# A minibinder on the strands and helix of a bacterial dodecin

The surface this binder covers is a stretch of beta strands, the helix beside them and an adjoining loop on a bacterial dodecin domain-containing protein. The 80-residue minibinder meets it mainly through its helices 1 and 3 and the loop after helix 3. Every structure and outcome here is a computed prediction, with no experiment behind it.

Target sequence: MSVARVTELSCTSGDSFEDAVRQGMERATKTLRGVRGAWVKEQRVNVGRDGSLEFQANILVTFVLED

Starting binder: SHVAQAMFVAMEAAAEGEDFRKELERARNAIRRNLGRYSKKELLEMLDDVFKDFEEMVPGVDHDKAEIAYKKLRRFILNQ

In silico complex, binder last:
């Protein structure tokens, strides 16, 4: 029997929301097993003091606990 | 890995302010089962990486409480 959990991750990139999610999912799958996917909860753009943009995606990652 | 996932889950449970004894014990068992596969140094590095990822990526939780789980697991590994 397996149990699914959902964890929220805040993912960032200087390039794009897509890159933020890709990098976040890459890190998540290195730590978590049984990752099934993620729901994109929120997207925002943060502006740095130098005017640079930080793309942020908060995602709800579903993964299955090992039994 | 199974071990890294168990470490992450223990930190998350702690950070949410709940009783995390089950999750902590599951992480300890995962470590015990993998002592032949990973060195003590590798397990400590894995734990540090998981904690870093948790701090950087998991929003809206009590990171001081997650650090409690981290410290307990670190001490456990050192005593193996």
């Amino acid at each position: 029997m397996s149990v699914a959990r959902v964890t929220e991750l805040s993912c960032t990139s200087g390039d794009s929301f897509e890159d933020a999610v890709r990098q976040g999912m890459e890190r998540a799958t290195k730590t978590l097993r049984g990752v099934r996917g993620a729901w994109v909860k929120e997207q925002r753009v943060n502006v740095g003091r130098d005017g640079s943009l930080e793309f942020q995606a908060n995602i709800l990652v579903t993964f299955v606990l090992e039994d | 890995s199974h071990v890294a996932q168990a470490m992450f889950v223990a930190m998350e449970a702690a950070a949410e302010g709940e009783d995390f004894r089950k999750e902590l014990e599951r992480a300890r068992n995962a470590i015990r089962r993998n002592l032949g596969r990973y060195s003590k140094k590798e397990l400590l590095e894995m734990l540090d990486d998981v904690f870093k990822d948790f701090e950087e990526m998991v929003p809206g939780v009590d990171h001081d409480k997650a650090e409690i789980a981290y410290k307990k697991l670190r001490r456990f590994i050192l005593n193996q």

Mutations always refer to the binder. Each round is built on and compared with the best design so far, and its mutations are dropped unless described as kept.

## The faces of helices 1 and 3

Q: What does E12->A + D53->Y do in round 1?

A: It gives a poorer predicted binder. Binder E12 has a salt bridge with target R5 and a hydrogen bond to target T7, while binder D53 pairs with target R27. Both negative charges go at once and the variant cannot be placed reliably, so neither mutation can be singled out.

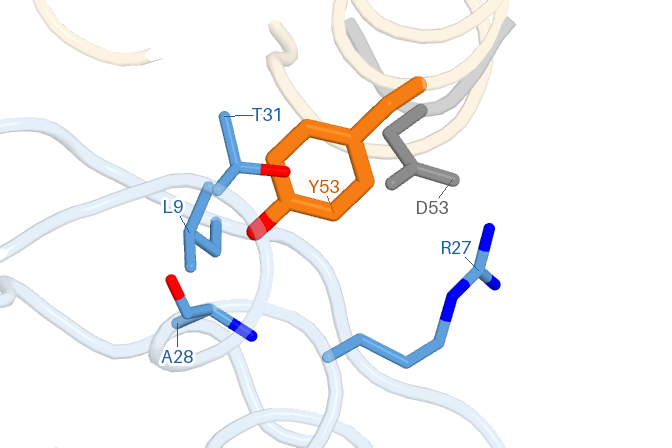
D53->Y near target L9, R27, A28 and T31, with the old side chain gray, the new one orange and target residues blue. Only one of the repeated predictions is pictured each time, with dashes for its possible hydrogen bonds; the description keeps to bonds found in a majority of the models.

Q: How does F8->E fare in round 2?

A: The modelled interaction gets much weaker. The ring of F8, on helix 1, rests against target T7, T31 and L32. The variant has no dependable placement, probably because a carboxylate is costly to bury against these uncharged side chains.

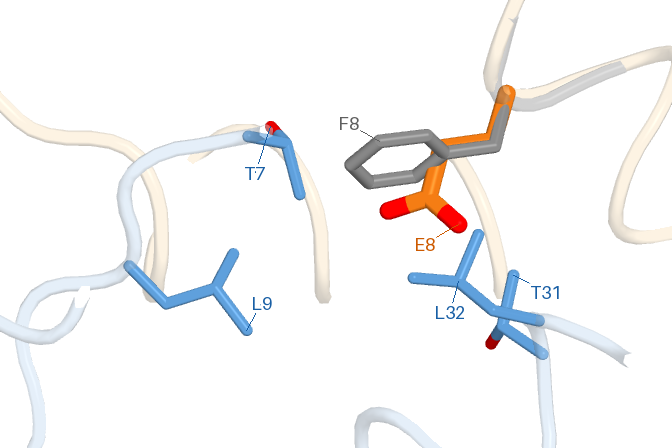
F8->E, laid onto the earlier design's pose, with target T7, L9, T31 and L32.

Q: What follows from V9->A in round 3?

A: The design is predicted to bind far more weakly, and its position on the target becomes uncertain. Binder V9 lies against target R5 and F63. Alanine is nonpolar too, but may be too short to reach them.

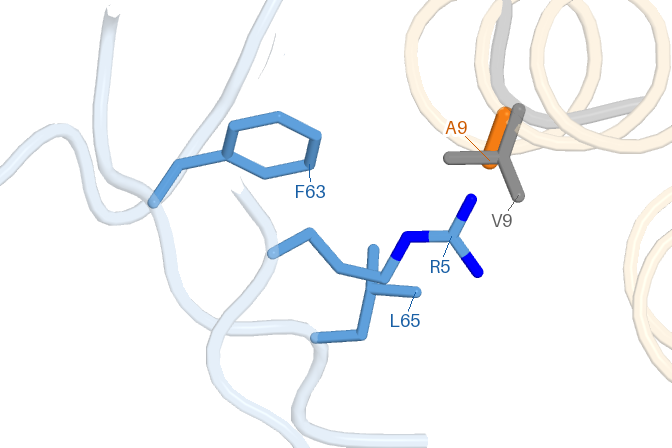
V9->A beside target R5, F63 and L65.

Q: Round 4 tries E12->M + V50->E. What happens?

A: This is a much poorer predicted binder, with no settled arrangement. Methionine gives up the polar contacts of E12, and glutamate puts a charge where V50, on helix 3, sits against target T31. Burying that charge is a plausible cost, though it is not tested alone.

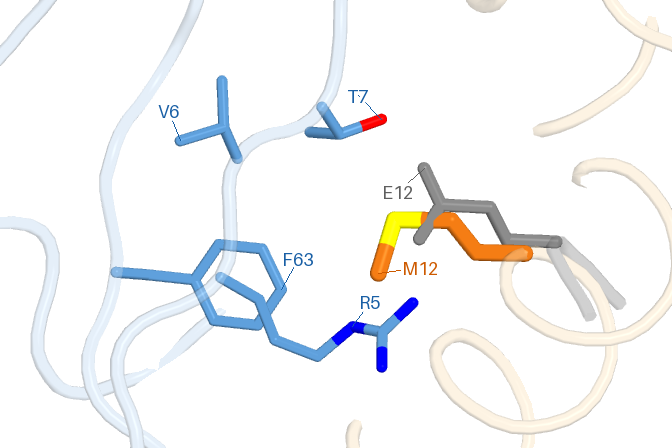
E12->M with target R5, V6, T7 and F63.

## The end of helix 3 and its loop

Q: What is the effect of A4->L + M57->H in round 5?

A: Predicted binding weakens sharply. Binder A4 touches target T31. Binder M57 lies against target L9, G24 and R27, and its backbone hydrogen-bonds to that of target S10. Leucine may crowd the first site, or polar histidine may suit the second badly, but there is no trustworthy complex to inspect.

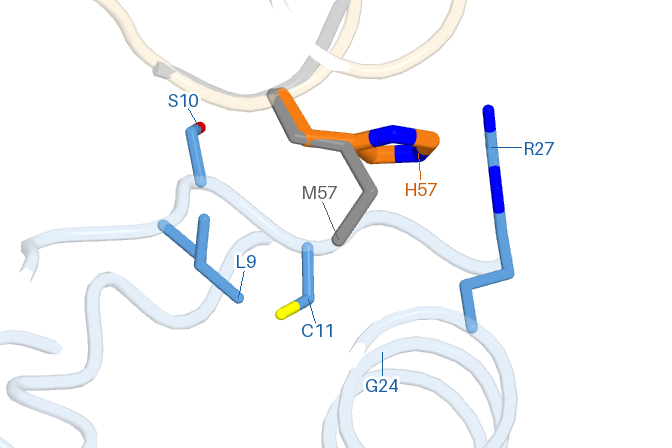
M57->H, laid onto the earlier design's pose, with target L9, S10, C11, G24 and R27.

Q: And V58->N in round 6?

A: The modelled interaction becomes far weaker, and no clear binding position emerges. V58, in the binder's loop, only grazes target E8 and L9, so its contacts do not explain a loss this large.

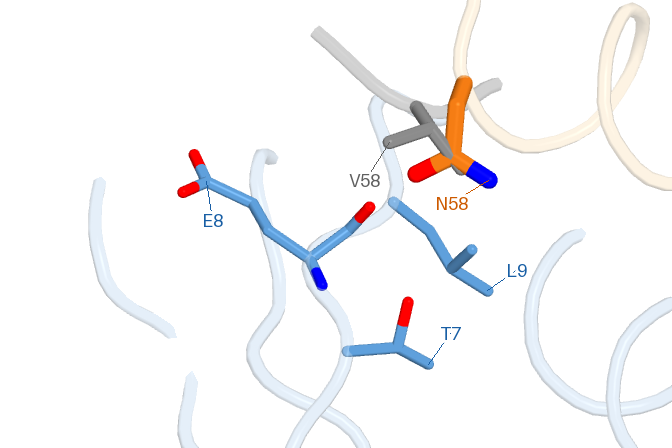
V58->N next to target T7, E8 and L9.

## Around target L9 and T31

Q: What does F8->W bring in round 7?

A: The design is predicted to bind more tightly, and W8 is kept. Phenylalanine contacts target T7, T31 and L32; tryptophan holds on to T31 and L32 and reaches target L9. Binder E12 now also leans on T7. Together with the glutamate result, this suggests a patch that favors a broad hydrophobic ring.

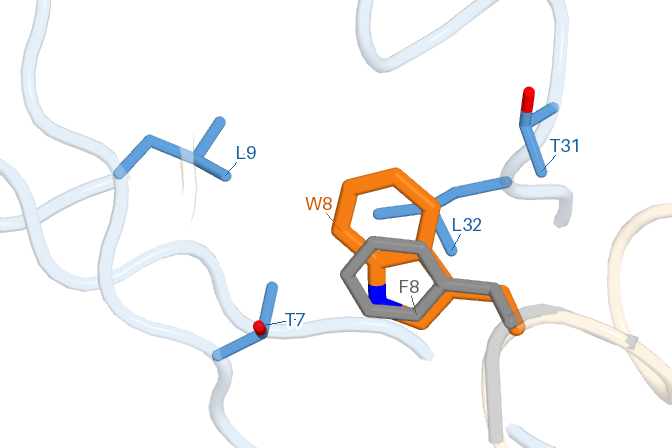
F8->W among target T7, L9, T31 and L32.

Q: How does A4->Y + V9->M turn out in round 8?

A: It makes a far poorer predicted binder that cannot be positioned with confidence. Both mutations enlarge helix 1 residues already touching the target, A4 at T31 and V9 at R5 and F63. Crowding is a reasonable guess, at either site or both.

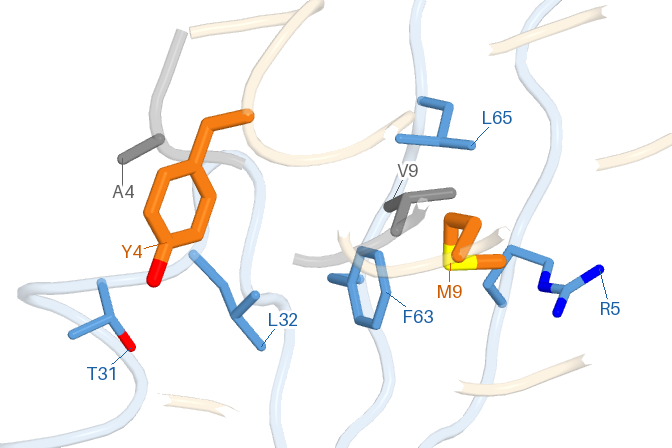
V9->M and A4->Y with target R5, T31, L32, F63 and L65.

Q: Round 9 brings M57->Y + V58->Y. What is the result?

A: The variant is predicted to bind much more weakly, and its placement is unresolved. Flexible M57 fits against target L9 and R27, while binder V58 skims target T7, E8 and L9. Two adjacent rings may be too bulky where the binder's backbone meets target S10.

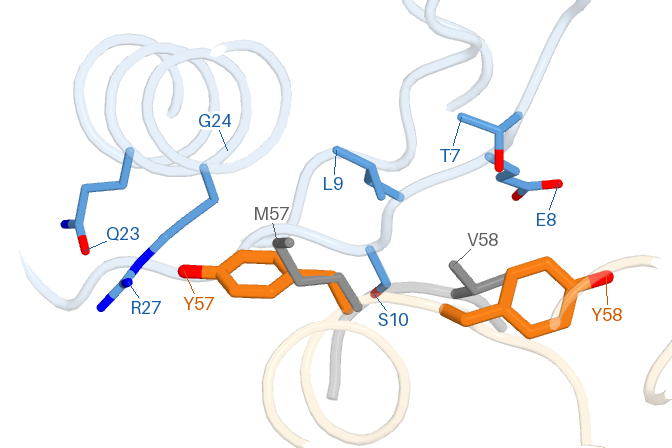
M57->Y and V58->Y with target T7, E8, L9, S10, Q23, G24 and R27.

## Beside target R5

Q: What happens with E12->R in round 10?

A: The modelled interaction gets far weaker. Arginine still rests on target T7, but the hydrogen bond to T7 and the salt bridge with target R5 are gone, and binder V9 loses touch with R5. Repulsion between the two arginines is a likely cause.

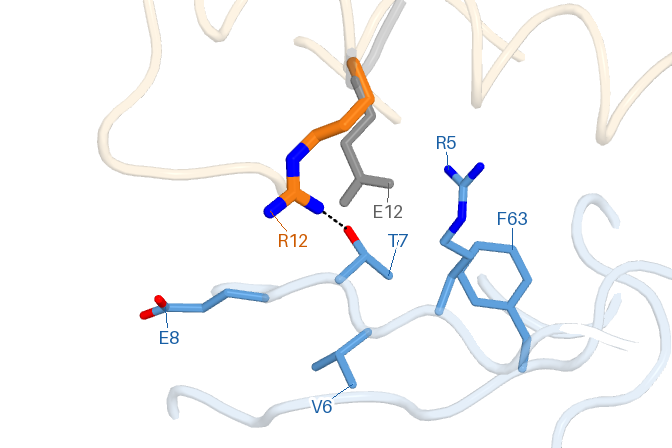
E12->R with target R5, V6, T7, E8 and F63.

Q: How about A13->Y in round 11?

A: Predicted binding is about unchanged. A13, on helix 1, has no lasting target contact, whereas tyrosine lies against target R5 and hydrogen-bonds to it. Binder E16 gains a salt bridge with R5, while binder E12 stops packing against target T7. New contacts need not add up to a gain.

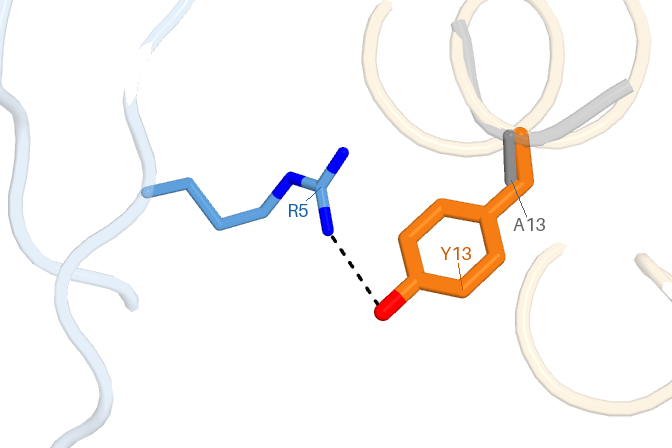
A13->Y beside target R5.

## Helix 1, helix 3 and the loop

Q: What comes of W8->R + V58->A in round 12?

A: The result is a much poorer predicted binder with no reliable orientation. Arginine replaces the ring covering target L9, T31 and L32, and alanine trims a loop residue with only slight contact. A charge at position 8 again seems unwelcome, though the loop mutation may contribute.

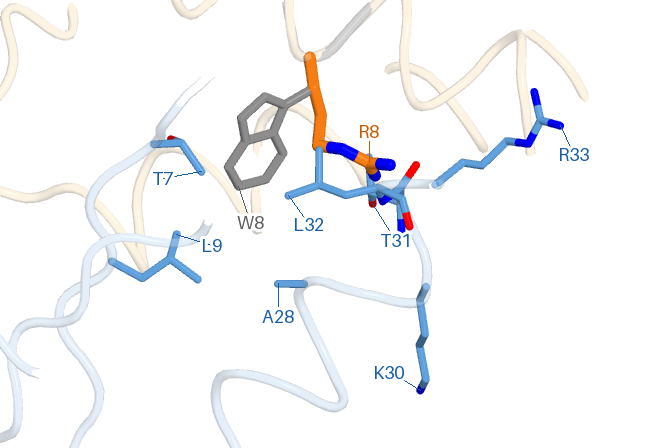
W8->R, laid onto the earlier design's pose, with target T7, L9, A28, K30, T31, L32 and R33.

Q: What does Q5->R + E56->F do in round 13?

A: Predicted binding falls steeply, leaving no credible complex. Binder Q5 hydrogen-bonds to the backbone of target T31 and R33 and nestles against target R33, F63 and L65. Binder E56 pairs with target R27. Placing a positive charge beside R33 and removing that salt bridge could each be costly.

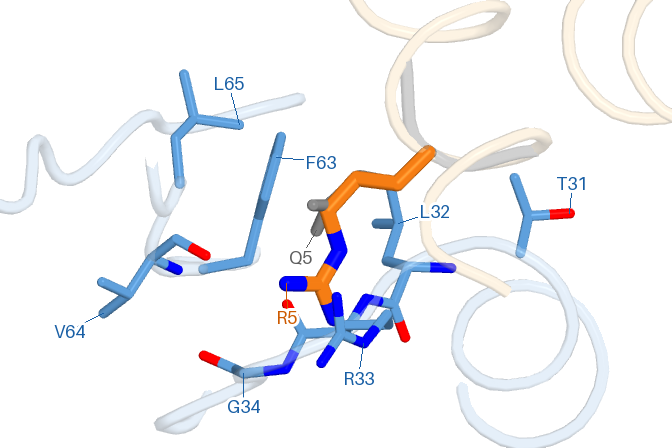
Q5->R, laid onto the earlier design's pose, with target T31, L32, R33, G34, F63, V64 and L65.

Q: How does V58->K fare in round 14?

A: The modelled interaction stays about level. Where valine only brushes the strand, lysine hydrogen-bonds to target T7 and the backbone of target E8, while binder E12 loses its packing against T7. Since lysine is tolerated, polarity alone cannot explain the asparagine result.

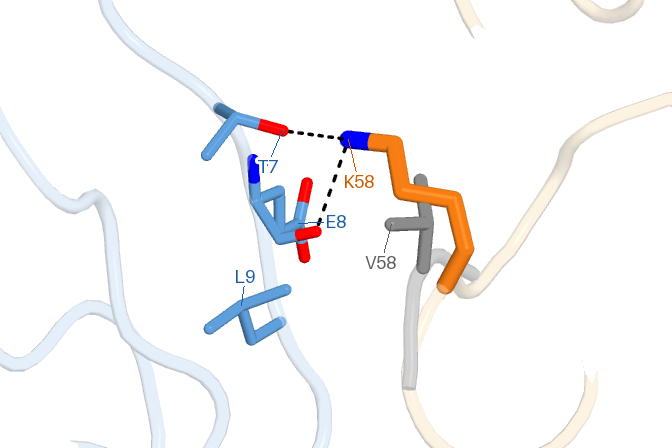
V58->K next to target T7, E8 and L9.

Q: Round 15 tries E12->L. What follows?

A: This is a better predicted binder, and L12 is kept alongside W8. Leucine gives up the salt bridge with target R5 and the hydrogen bond to target T7, and packs against both instead. Binder E16 and E23 now form salt bridges with R5, and binder D53 settles against target R27. Position 12 apparently can serve as a nonpolar contact while other acids meet the charge of R5. The earlier alanine and methionine each came with a second mutation, so they do not contradict this.

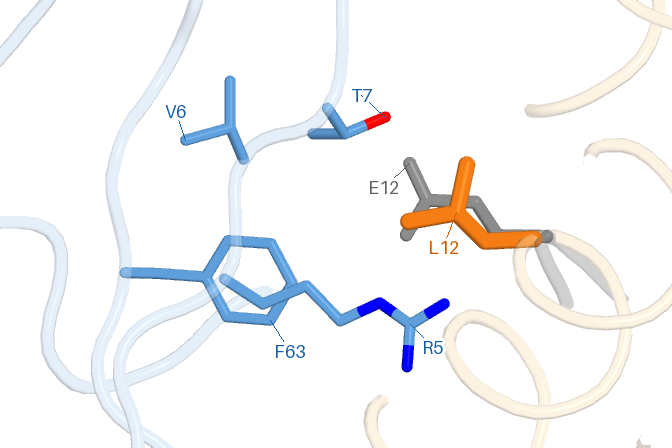
E12->L with target R5, V6, T7 and F63.

## Helix 3 and target R27

Q: What is the effect of M57->I in round 16?

A: The design is predicted to bind more weakly. Isoleucine preserves the backbone hydrogen bond with target S10 and the contact with target R27, but touches target L9 in place of A28. Binder W8 loses packing with target T7, as binder D53 does with R27. Branching close to the backbone may fit this helix end less well.

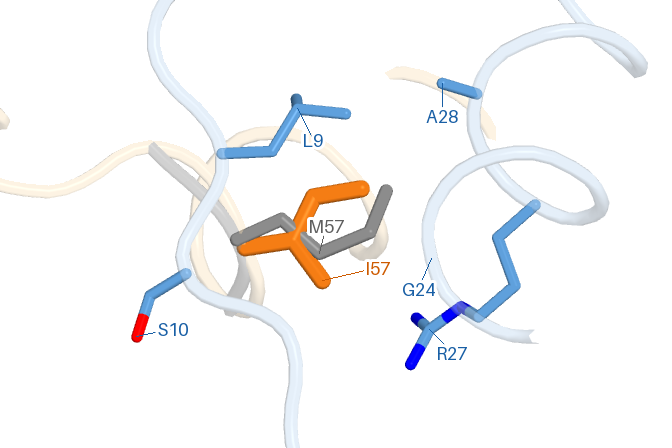
M57->I with target L9, S10, G24, R27 and A28.

Q: What does M57->L + G60->N do in round 17?

A: The modelled interaction gets stronger, and both mutations are kept. Leucine retains methionine's backbone bond with target S10 and its packing against target R27, though not against A28. In the binder's loop, G60 has no steady partner, while asparagine hydrogen-bonds to target E8. That bond may help, but the gain belongs to the pair.

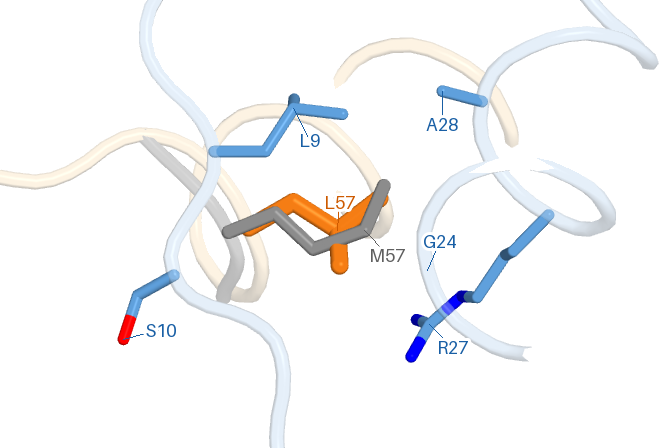
M57->L with target L9, S10, G24, R27 and A28.

Q: And L43->F in round 18?

A: Predicted binding is essentially the same. Position 43 is on helix 3, away from the interface, and neither side chain makes a lasting contact with the target.

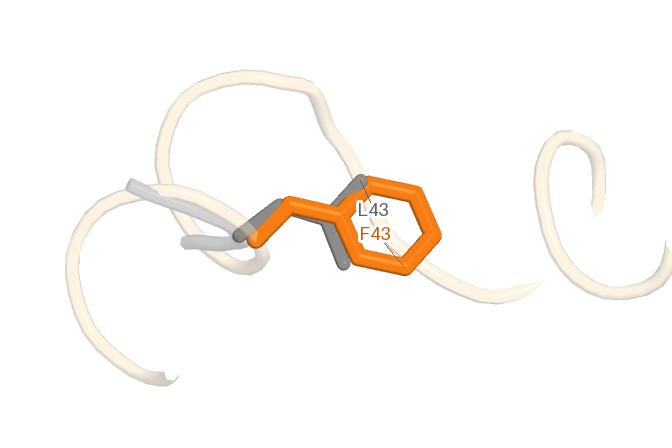
L43->F, with no target residue close enough to be drawn.

Q: How does D53->N + E56->I turn out in round 19?

A: It yields a poorer predicted binder. Both acids form salt bridges with target R27. Asparagine still hydrogen-bonds to R27 and rests against it, but isoleucine hardly reaches R27 or target S10. Binder L57 gains contact with target A28, which seems not to make up for the lost charge pairing.

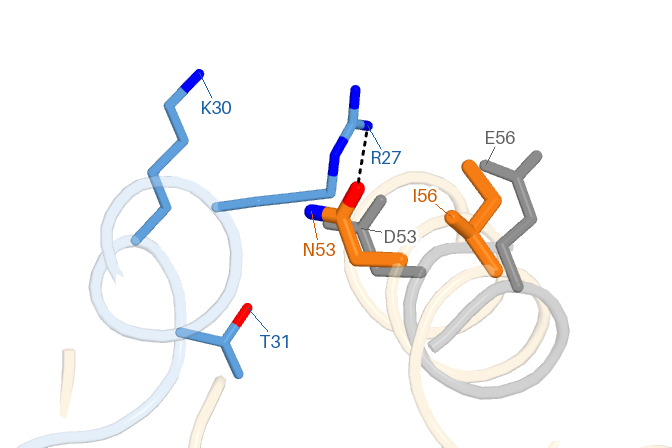
D53->N and E56->I with target R27, K30 and T31.

## The whole interface

The best design overall comes from round 17 and carries F8->W + E12->L + M57->L + G60->N. It is a far better predicted binder than the start, with a confidently modelled interface.

Final binder: SHVAQAMWVAMLAAAEGEDFRKELERARNAIRRNLGRYSKKELLEMLDDVFKDFEELVPNVDHDKAEIAYKKLRRFILNQ

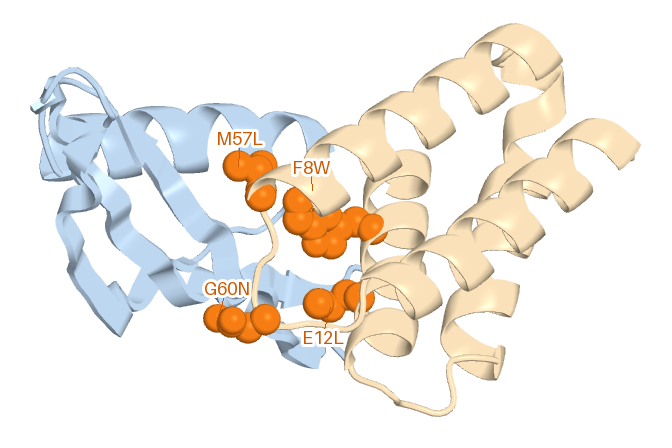
The final complex, with the target pale blue, the binder pale orange and side chains that differ from the start as orange spheres.

The predictions favor a hydrophobic center on helix 1: tryptophan at binder position 8 over target T7, L9, T31 and L32, valine at 9 against target F63, and leucine at 12 against target R5 and T7. Binder H2 and Q5 hydrogen-bond to target R33, and binder V50 covers target T31.

Around that center, they favor acids facing the target's arginines: binder E16, E18 and E23 at R5, and binder D53 and E56 at R27. Binder L57 bonds backbone to backbone with target S10, P59 lies along the same strand, and N60 reaches target E8, although L57 and N60 are only tested together.

The predictions argue against a charge at binder position 8, alanine at 9, arginine at 12, isoleucine at 57 and asparagine at 58. Evidence from paired mutations also cautions against bulk at 4, rings at 57, a charge at 5 or 50, and removing the acids that face target R27.